The target is an SCP2 domain-containing protein from Microbacterium.

Target sequence: MTRDRKFEWGGLSAGREDFVTAAEALTALEELVAEYADLSPETGLSDGEAFVRLSAGQRWAIVSTPGTRWFSVRVDSGHRARLDDATSTRAEAAMLLRTYVAVGAAFVRGEAVSDGDRLTVTAAGRRVSLVRPIADRLHGWVRGGR

Starting minibinder, the first baseline: PSYFILVVEDLKGNIKIFVVEQADDEEIREVVEEFADKVPSIIAFKVYEEGGEQRVELFDQAIRQ

Here is the predicted structure of the unmutated complex.
């Protein structure tokens, strides 16, 4: 499977910045959430980031992105992953967004596996480790000095 | 691929080293700023690979005298 020419979505050359915006990511999320109707999806924009919140019972996950430069998934236990992927096309960003939403959904469905202080979720052919943010770890350590 | 190492001293003189993956530059600067008045010392190093060699650079710090 080889091509001797560049392949670009819609014939556009890949731009480094601003190729996919938060508004475009939100549109993709709004289309994607139909696959997750059982998880009470809520989408929106906040602080320049598109997001979706998935929930079931006491479990929830929030996936967010400004578009292409990074993707974040955060869950109710306070664990998170921030995935800094450099993408150059709309199709790559859409695939990554779909993957991270699938990770969030798998967590909400109870499919995370604990491994010490991290949670591991496998979805859409990817294995993602979620960890506690450094601020939370520092607050816990400093407070424990009481 | 890069990560951070934070070296933090508490008020009792205990030192703990935090290996921090999955944080960007701004998050680390915000944490150093937030804890500047809560601990005697917090020092952040950025660790990355360049030309096949590991490099460690002082990234941010707050040290109370």
């Amino acid at each position: 499977m080889t091509r001797d020419r560049k392949f670009e979505w819609g014939g556009l050359s890949a731009g480094r910045e601003d190729f996919v915006t938060a508004a475009e990511a939100l549109t993709a999320l709004e289309e994607l959430v139909a696959e997750y109707a059982d998880l009470s999806p809520e989408t929106g924009l906040s602080d320049g980031e598109a997001f979706v919140r998935l929930s079931a019972g006491q479990r929830w996950a929030i996936v967010s992105t400004p578009g292409t430069r990074w993707f974040s998934v955060r869950v109710d236990s306070g664990h998170r992953a921030r995935l800094d992927d450099a993408t150059s096309t709309r199709a790559e960003a859409a695939m990554l967004l779909r993957t991270y939403v699938a990770v969030g959904a798998a967590f909400v469905r109870g499919e995370a596996v604990s491994d010490g202080d991290r949670l591991t979720v496998t979805a859409a052919g990817r294995r993602v480790s979620l960890v506690r943010p450094i601020a939370d770890r520092l607050h816990g350590w400093v407070r424990g000095g009481r | 691929p890069s990560y951070f190492i934070l070296v933090v001293e508490d008020l009792k003189g205990n030192i703990k080293i935090f290996v921090v993956e999955q944080a960007d530059d701004e998050e680390i600067r915000e944490v150093v700023e937030e804890f500047a008045d809560k601990v005697p010392s917090i020092i952040a190093f950025k660790v990355y690979e360049e030309g096949g060699e590991q490099r460690v650079e002082l990234f941010d710090q707050a040290i109370r005298q």

All structures and outcomes here are computed predictions, not laboratory measurements.

## Mutant 1: E9K/F18S/E34K

Binder F18, on strand 2, lies against target I134, R137, L138 and W141. Binder E9 grazes target W141, and binder E34 hydrogen-bonds to target H139. The mutant scores far below the baseline, with no reliable pose. Losing the broadly engaged phenyl ring is a likely cause, although two charge reversals accompany it.

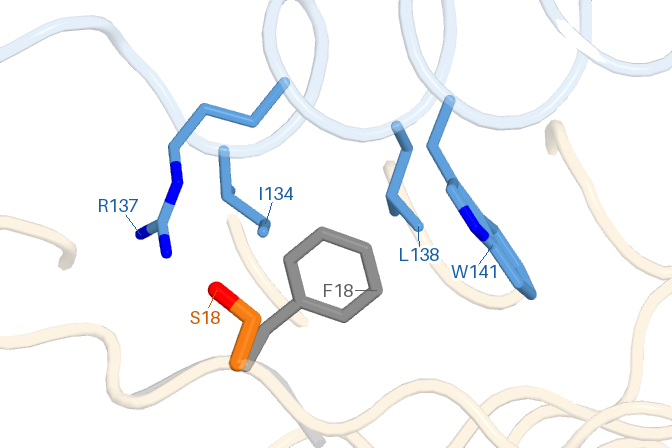
F18S overlaid on the baseline pose near target I134, R137, L138 and W141, with the old side chain gray, the new orange and the target blue. Throughout, dashed lines are the polar contacts of just the one model drawn; the text follows the consensus of the predictions, so the two can differ.

## Mutant 2: E27L

In the binder's helix, E27 forms a salt bridge with target R80 and touches target I134. The edit is predicted to impair binding. Leucine finds no lasting partner, and binder Q22 and V31 lose contact with target S129 and A135, respectively. The charge pair probably helps position the helix.

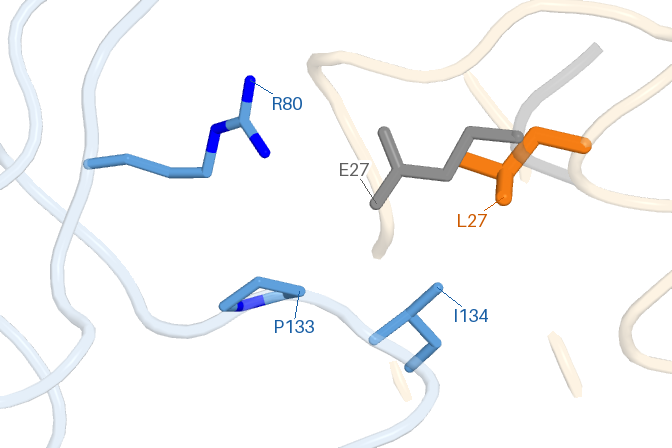
E27L beside target R80, P133 and I134.

## Mutant 3: V31Y

Binder V31, a helical turn further on, rests against target A135. Tyrosine is strongly disfavored by the calculation. No dependable pose emerges, suggesting that the space suits valine but cannot hold an aromatic ring.

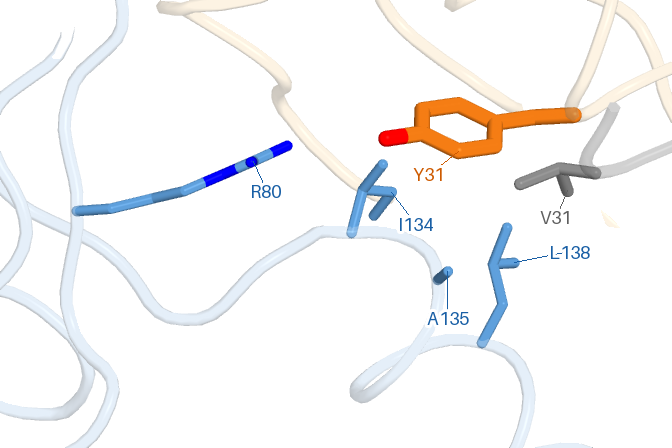
V31Y near target R80, I134, A135 and L138.

## Mutant 4: K12Q

Binder K12 occupies a loop with no persistent target contact. The mutant scores about level with the baseline and is not kept. Glutamine also finds no partner, so this charge appears to matter little.

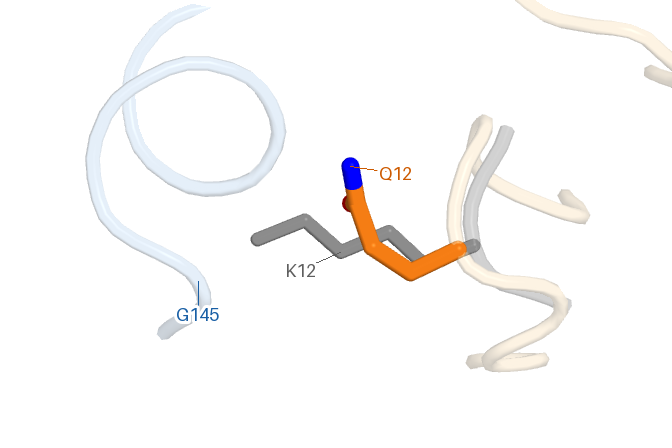
K12Q with target G145.

## Mutant 5: D24E/E27A/I42V

Binder D24, in a loop, and E27 form salt bridges with target R82 and R80, respectively; binder I42 skims target L138. The edits are predicted to destabilize the complex severely, leaving the pose uncertain. Removing the acid at 27 probably contributes, as in mutant 2.

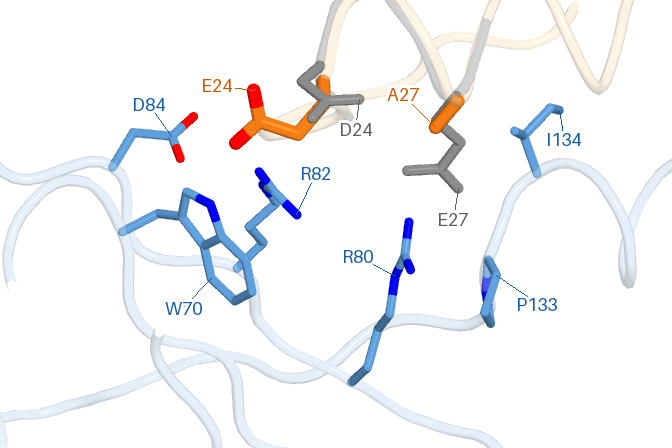
D24E/E27A overlaid on the baseline pose near target R80, R82 and I134.

## Mutant 6: E9Q/Q22E/F35H

Binder loop residue Q22 touches target A81 and hydrogen-bonds to the target backbone at R82 and S129. Binder F35, in the helix, covers target L138, H139 and V142, while binder E9 grazes target W141. The mutant is predicted to improve binding and becomes the baseline.

Binder E22 now nestles against target R80, V131 and P133, hydrogen-bonds to the backbone of target I134 and forms a salt bridge with target R137. Binder H35 retains only target L138, and binder Q9 remains peripheral. Binder S2 and V39 gain target D85 and V142, while binder E21, E27 and E34 lose target R118, I134 and H139, respectively. A carboxylate satisfying both an arginine and a backbone amide plausibly explains the gain, although no edit is tested alone.

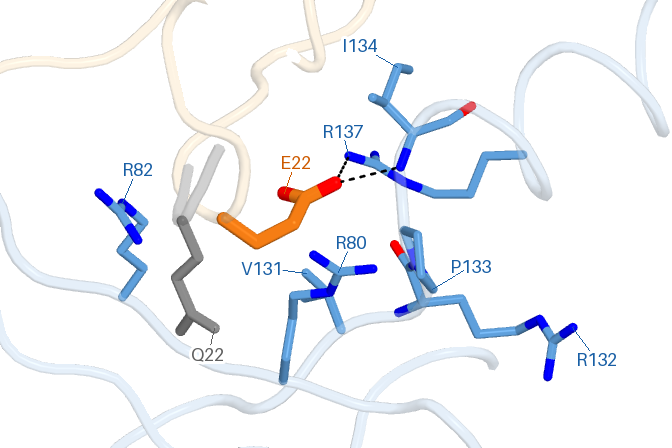
Q22E near target R80, V131, P133, I134 and R137, with the old binder overlaid on the new pose.

## Mutant 7: L58I

Binder L58, on strand 4, only brushes target F7. The calculation favors isoleucine, which is carried forward. It makes no steady target contact, so contacts do not explain the gain; its beta-branched shape may suit the strand better.

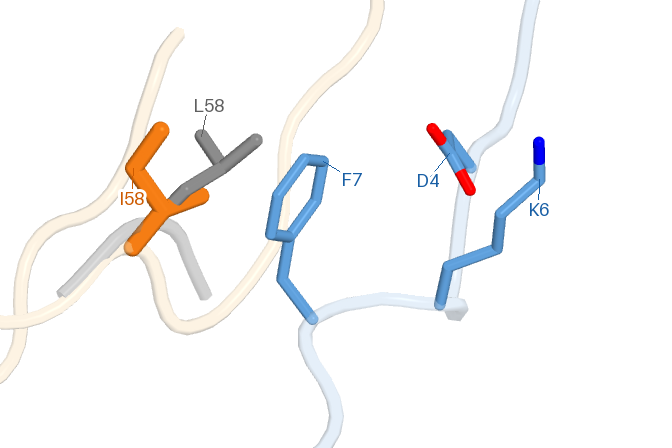
L58I near target D4, K6 and F7.

## Mutant 8: F18Y/E22K

Binder F18 lies on the target helix from I134 to W141, and binder E22 pairs with target R137. This mutant falls far below the baseline and cannot be placed with confidence. Lysine probably repels the nearby target arginines; the effect of the added hydroxyl cannot be separated.

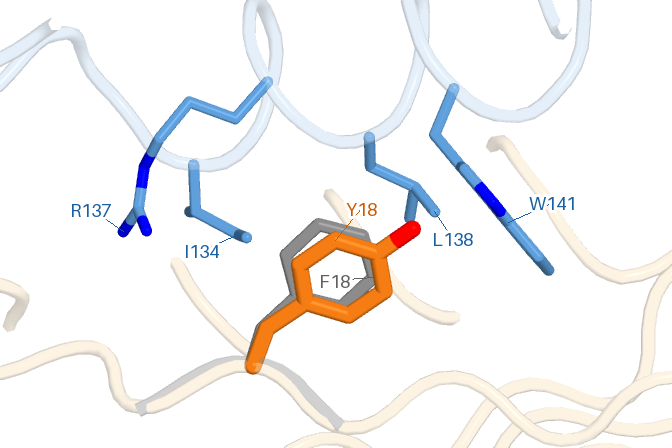
F18Y overlaid on the baseline pose near target I134, R137, L138 and W141.

## Mutant 9: E27R/K46R/E50D

Binder E27 pairs with target R80. On binder strand 3, K46 skims target W9 and E50 has no regular partner. Predicted binding is greatly impaired, with no reliable pose. Two edits are conservative, so placing an arginine opposite target R80 is the likeliest cause.

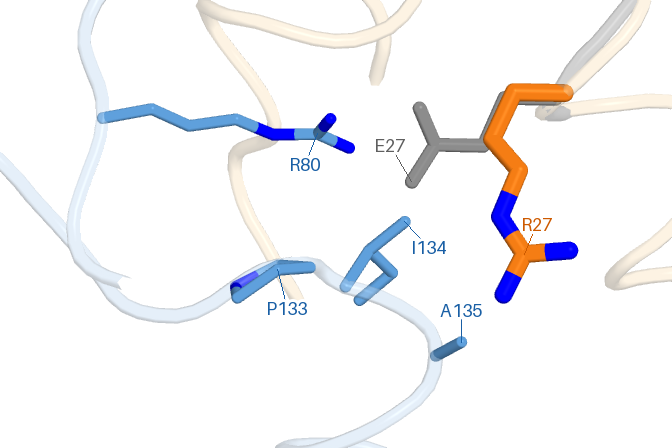
E27R overlaid on the baseline pose near target R80, P133, I134 and A135.

## Mutant 10: H35A/D37W

Binder H35 leans on target L138, and binder loop residue D37 grazes target M1. The calculation strongly disfavors the pair. Alanine scarcely reaches target L138, tryptophan finds no stable contact, and the pose shifts, breaking the hydrogen bonds from binder S2 to target D84 and D85. Position 35 may need more bulk than a methyl group.

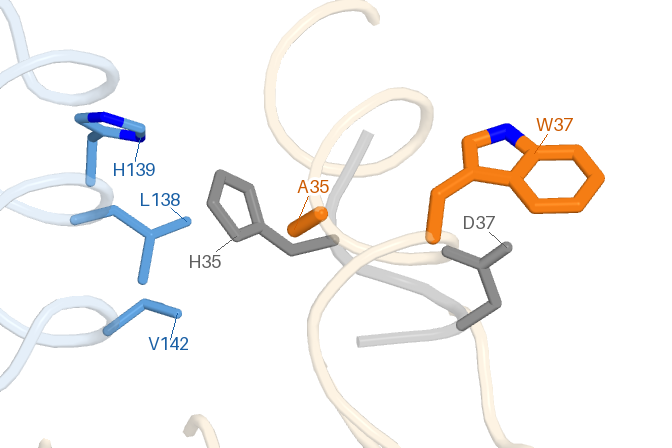
H35A/D37W with target L138, H139 and V142.

## Mutant 11: L6E/R64M

Binder L6, on strand 1, packs against target I134; binder R64 lightly touches target M1. The mutant scores far below the baseline, and its pose is unresolved. Burying a carboxylate against isoleucine would be costly, making L6E the main suspect.

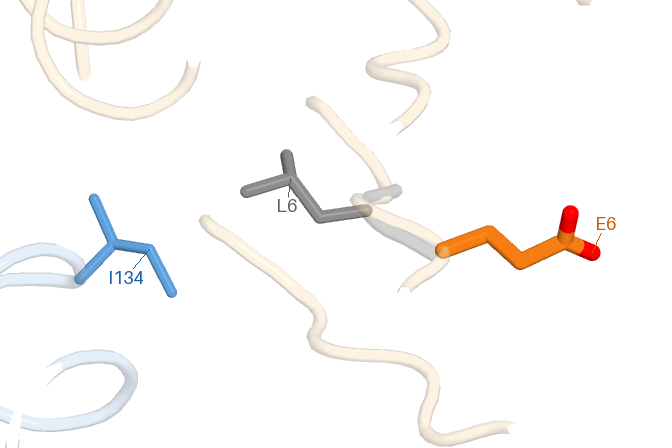
L6E overlaid on the baseline pose beside target I134.

## Mutant 12: K16Y/D37E/A62Y

Binder K16, on strand 2, lies along target W141, while binder D37 and A62 skim the target's N-terminus. The edits are predicted to destabilize the complex greatly, and no clear pose remains. Either tyrosine could crowd the interface, but the cause is not isolated.

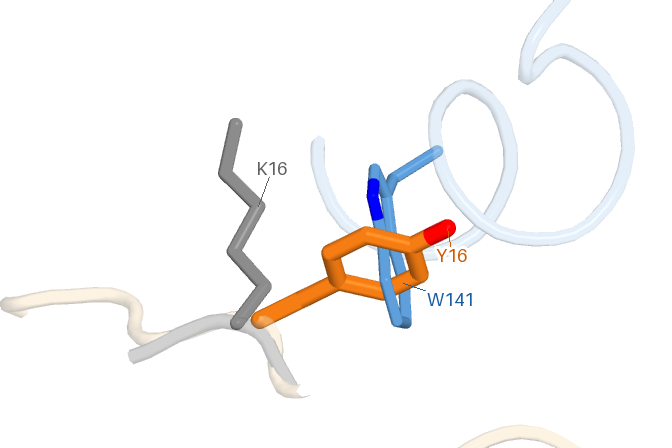
K16Y overlaid on the baseline pose beside target W141.

## Mutant 13: D24G/R29A

Binder D24 now only brushes target R82 and D84, and binder helix residue R29 sits near the like charge of target R5. The pair is predicted to stabilize the complex and joins the baseline.

Binder A29 makes a backbone hydrogen bond with target R3, and binder F59 gains a backbone-to-backbone bond with target K6. Relieving repulsion may let strand 4 pair more fully with the target's N-terminal strand, though glycine could also ease the loop.

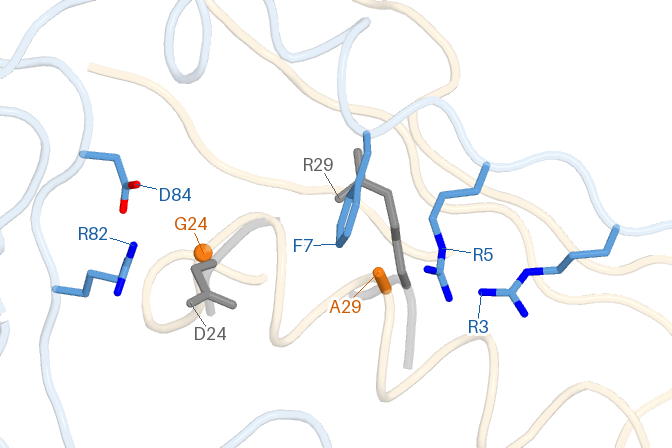
D24G/R29A with target R3, R5, F7, R82 and D84.

## Mutant 14: S2H/I58L

Binder S2 pairs its backbone with target D84 and hydrogen-bonds to target D85; binder I58 grazes target K6. The mutant is strongly disfavored by the calculation. Histidine keeps the D85 bond but merely rests against D84, leucine skims target D4 and K6, and binder Q61 loses a hydrogen bond to target D4. Both the lost backbone pairing and the reversal of L58I probably contribute.

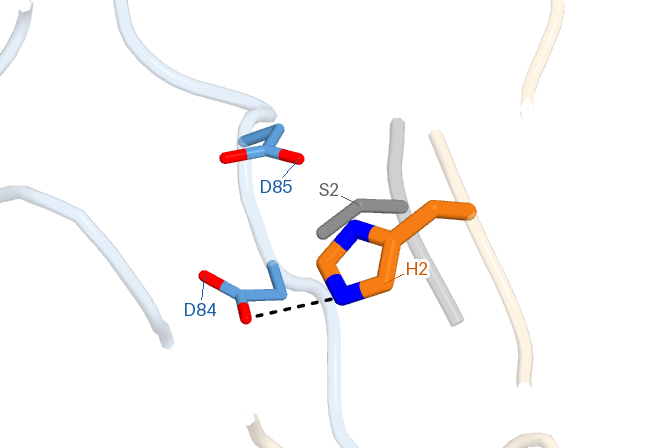
S2H beside target D84 and D85.

## Mutant 15: G24E/K46W

Binder G24 lightly touches target R82 and D84, while binder K46 now lacks a steady contact. The mutant scores far below the baseline, without a trustworthy pose. The old contacts do not explain this, although both edits add bulk that may not fit.

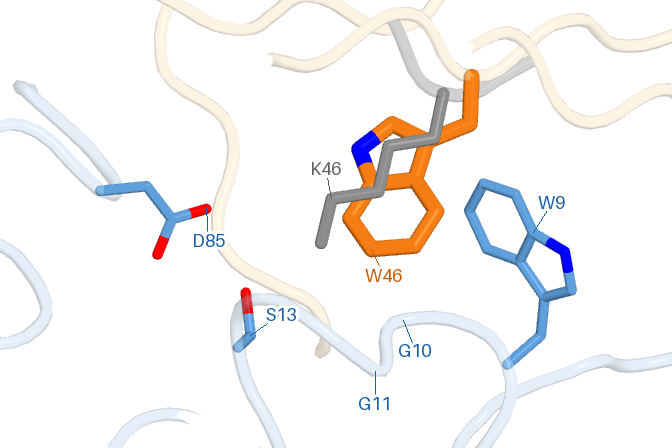
K46W overlaid on the baseline pose near target W9, G10, G11, S13 and D85.

## Mutant 16: P1K/E26D

Binder P1 skims target L83, D84 and D85; binder E26 has no lasting partner. The edits are predicted to impair binding sharply. Lysine grazes only target D84, aspartate stays unengaged, and binder A36 loses target M1. These small changes explain little, but aspartate's lower helix propensity may matter.

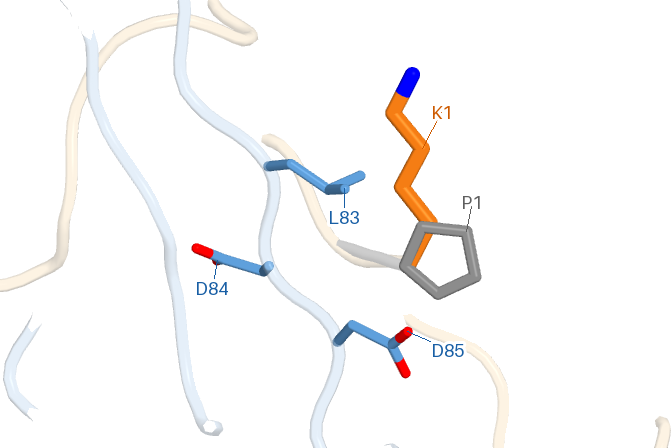
P1K beside target L83, D84 and D85.

## Mutant 17: N14Y/A62I/Q65L

Binder N14 brushes target W141, binder A62 brushes target T2 and R3, and binder Q65 hydrogen-bonds to target T2. The calculation heavily disfavors the set and gives no reliable pose. Leucine cannot make glutamine's side-chain hydrogen bonds, and enlarging position 62 may crowd the paired strands, as it may in mutant 12.

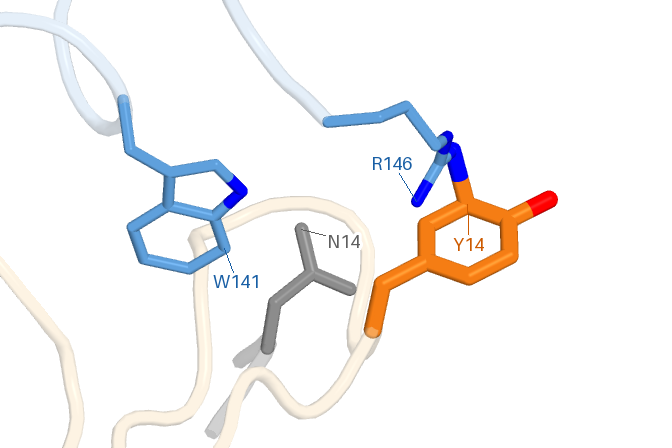
N14Y near target W141 and R146.

## Mutant 18: E22R/A23V/D25Y

Binder E22 engages target R137 and the target backbone at I134. Binder A23 grazes target R82, D84 and I134, and binder D25 has no steady contact. The complex is predicted to be far less stable, with an uncertain pose. As in mutant 8, a positive charge at 22 probably conflicts with the target's arginines.

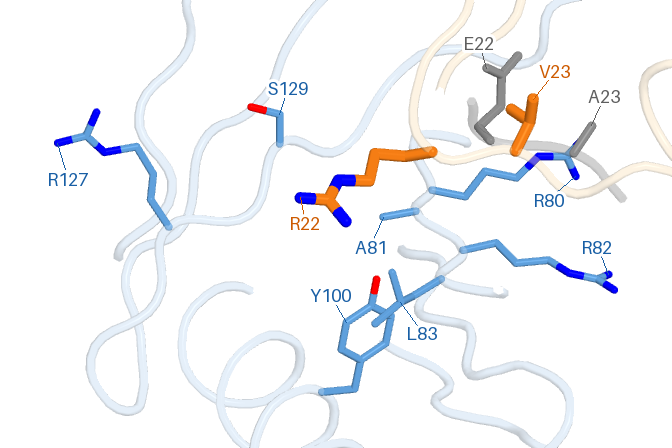
E22R/A23V near target R80, R82, Y100, R127 and S129.

## Mutant 19: V8Y/G24D

Binder V8, on strand 1, fits against target L138 and W141; binder G24 skims target R82 and D84. The mutant scores far below the baseline and has no dependable pose. Earlier baselines dock with aspartate at 24, so an oversized tyrosine is the likelier cause.

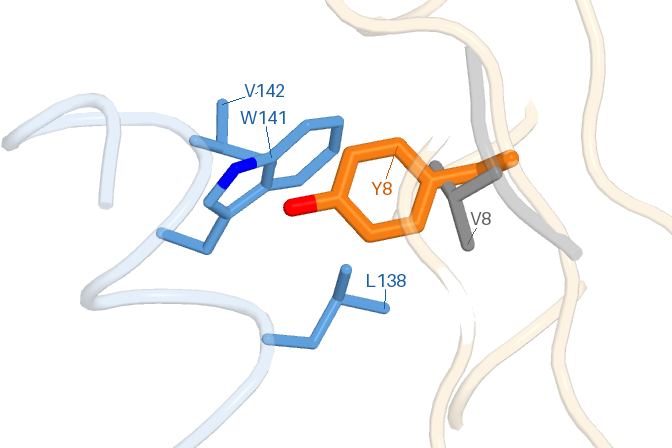
V8Y overlaid on the baseline pose near target L138, W141 and V142.

## What the predictions favor

The best design is mutant 13, which carries E9Q/Q22E/D24G/R29A/F35H/L58I. It scores far above the start and has a confidently predicted interface.

Final sequence: PSYFILVVQDLKGNIKIFVVEEAGDEEIAEVVEEHADKVPSIIAFKVYEEGGEQRVEIFDQAIRQ

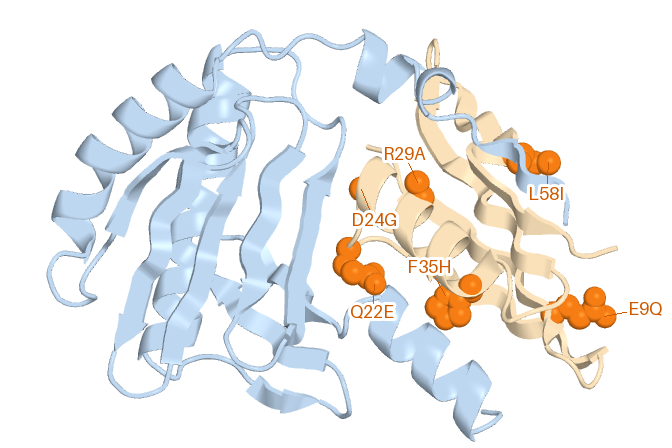
The final complex, with the target pale blue, the binder pale orange and side chains that differ from the start as orange spheres.

Against the target helix bearing I134, A135, L138 and W141, the predictions favor a close-fitting, largely hydrophobic face made of binder L6, V8, F18, V20, V31 and H35, flanked by D10 and K16. Beside it, they favor glutamates at binder positions 22 and 27, paired with target R137 and R80.

Backbone hydrogen bonds secure both ends of the modelled binder: its S2 pairs with target D84, and its F59, Q61 and I63 pair with target K6, D4 and T2. Binder D60 complements target R3 and R5, and isoleucine is favored over leucine at binder position 58.

Single edits argue against tyrosine at binder position 31 and against trading the acid at 27 for leucine. Combined edits suggest, less certainly, avoiding positive charge at 22, 27 and 29, small or charged replacements at 6 and 18, alanine at 35, and extra bulk at 8 and 62.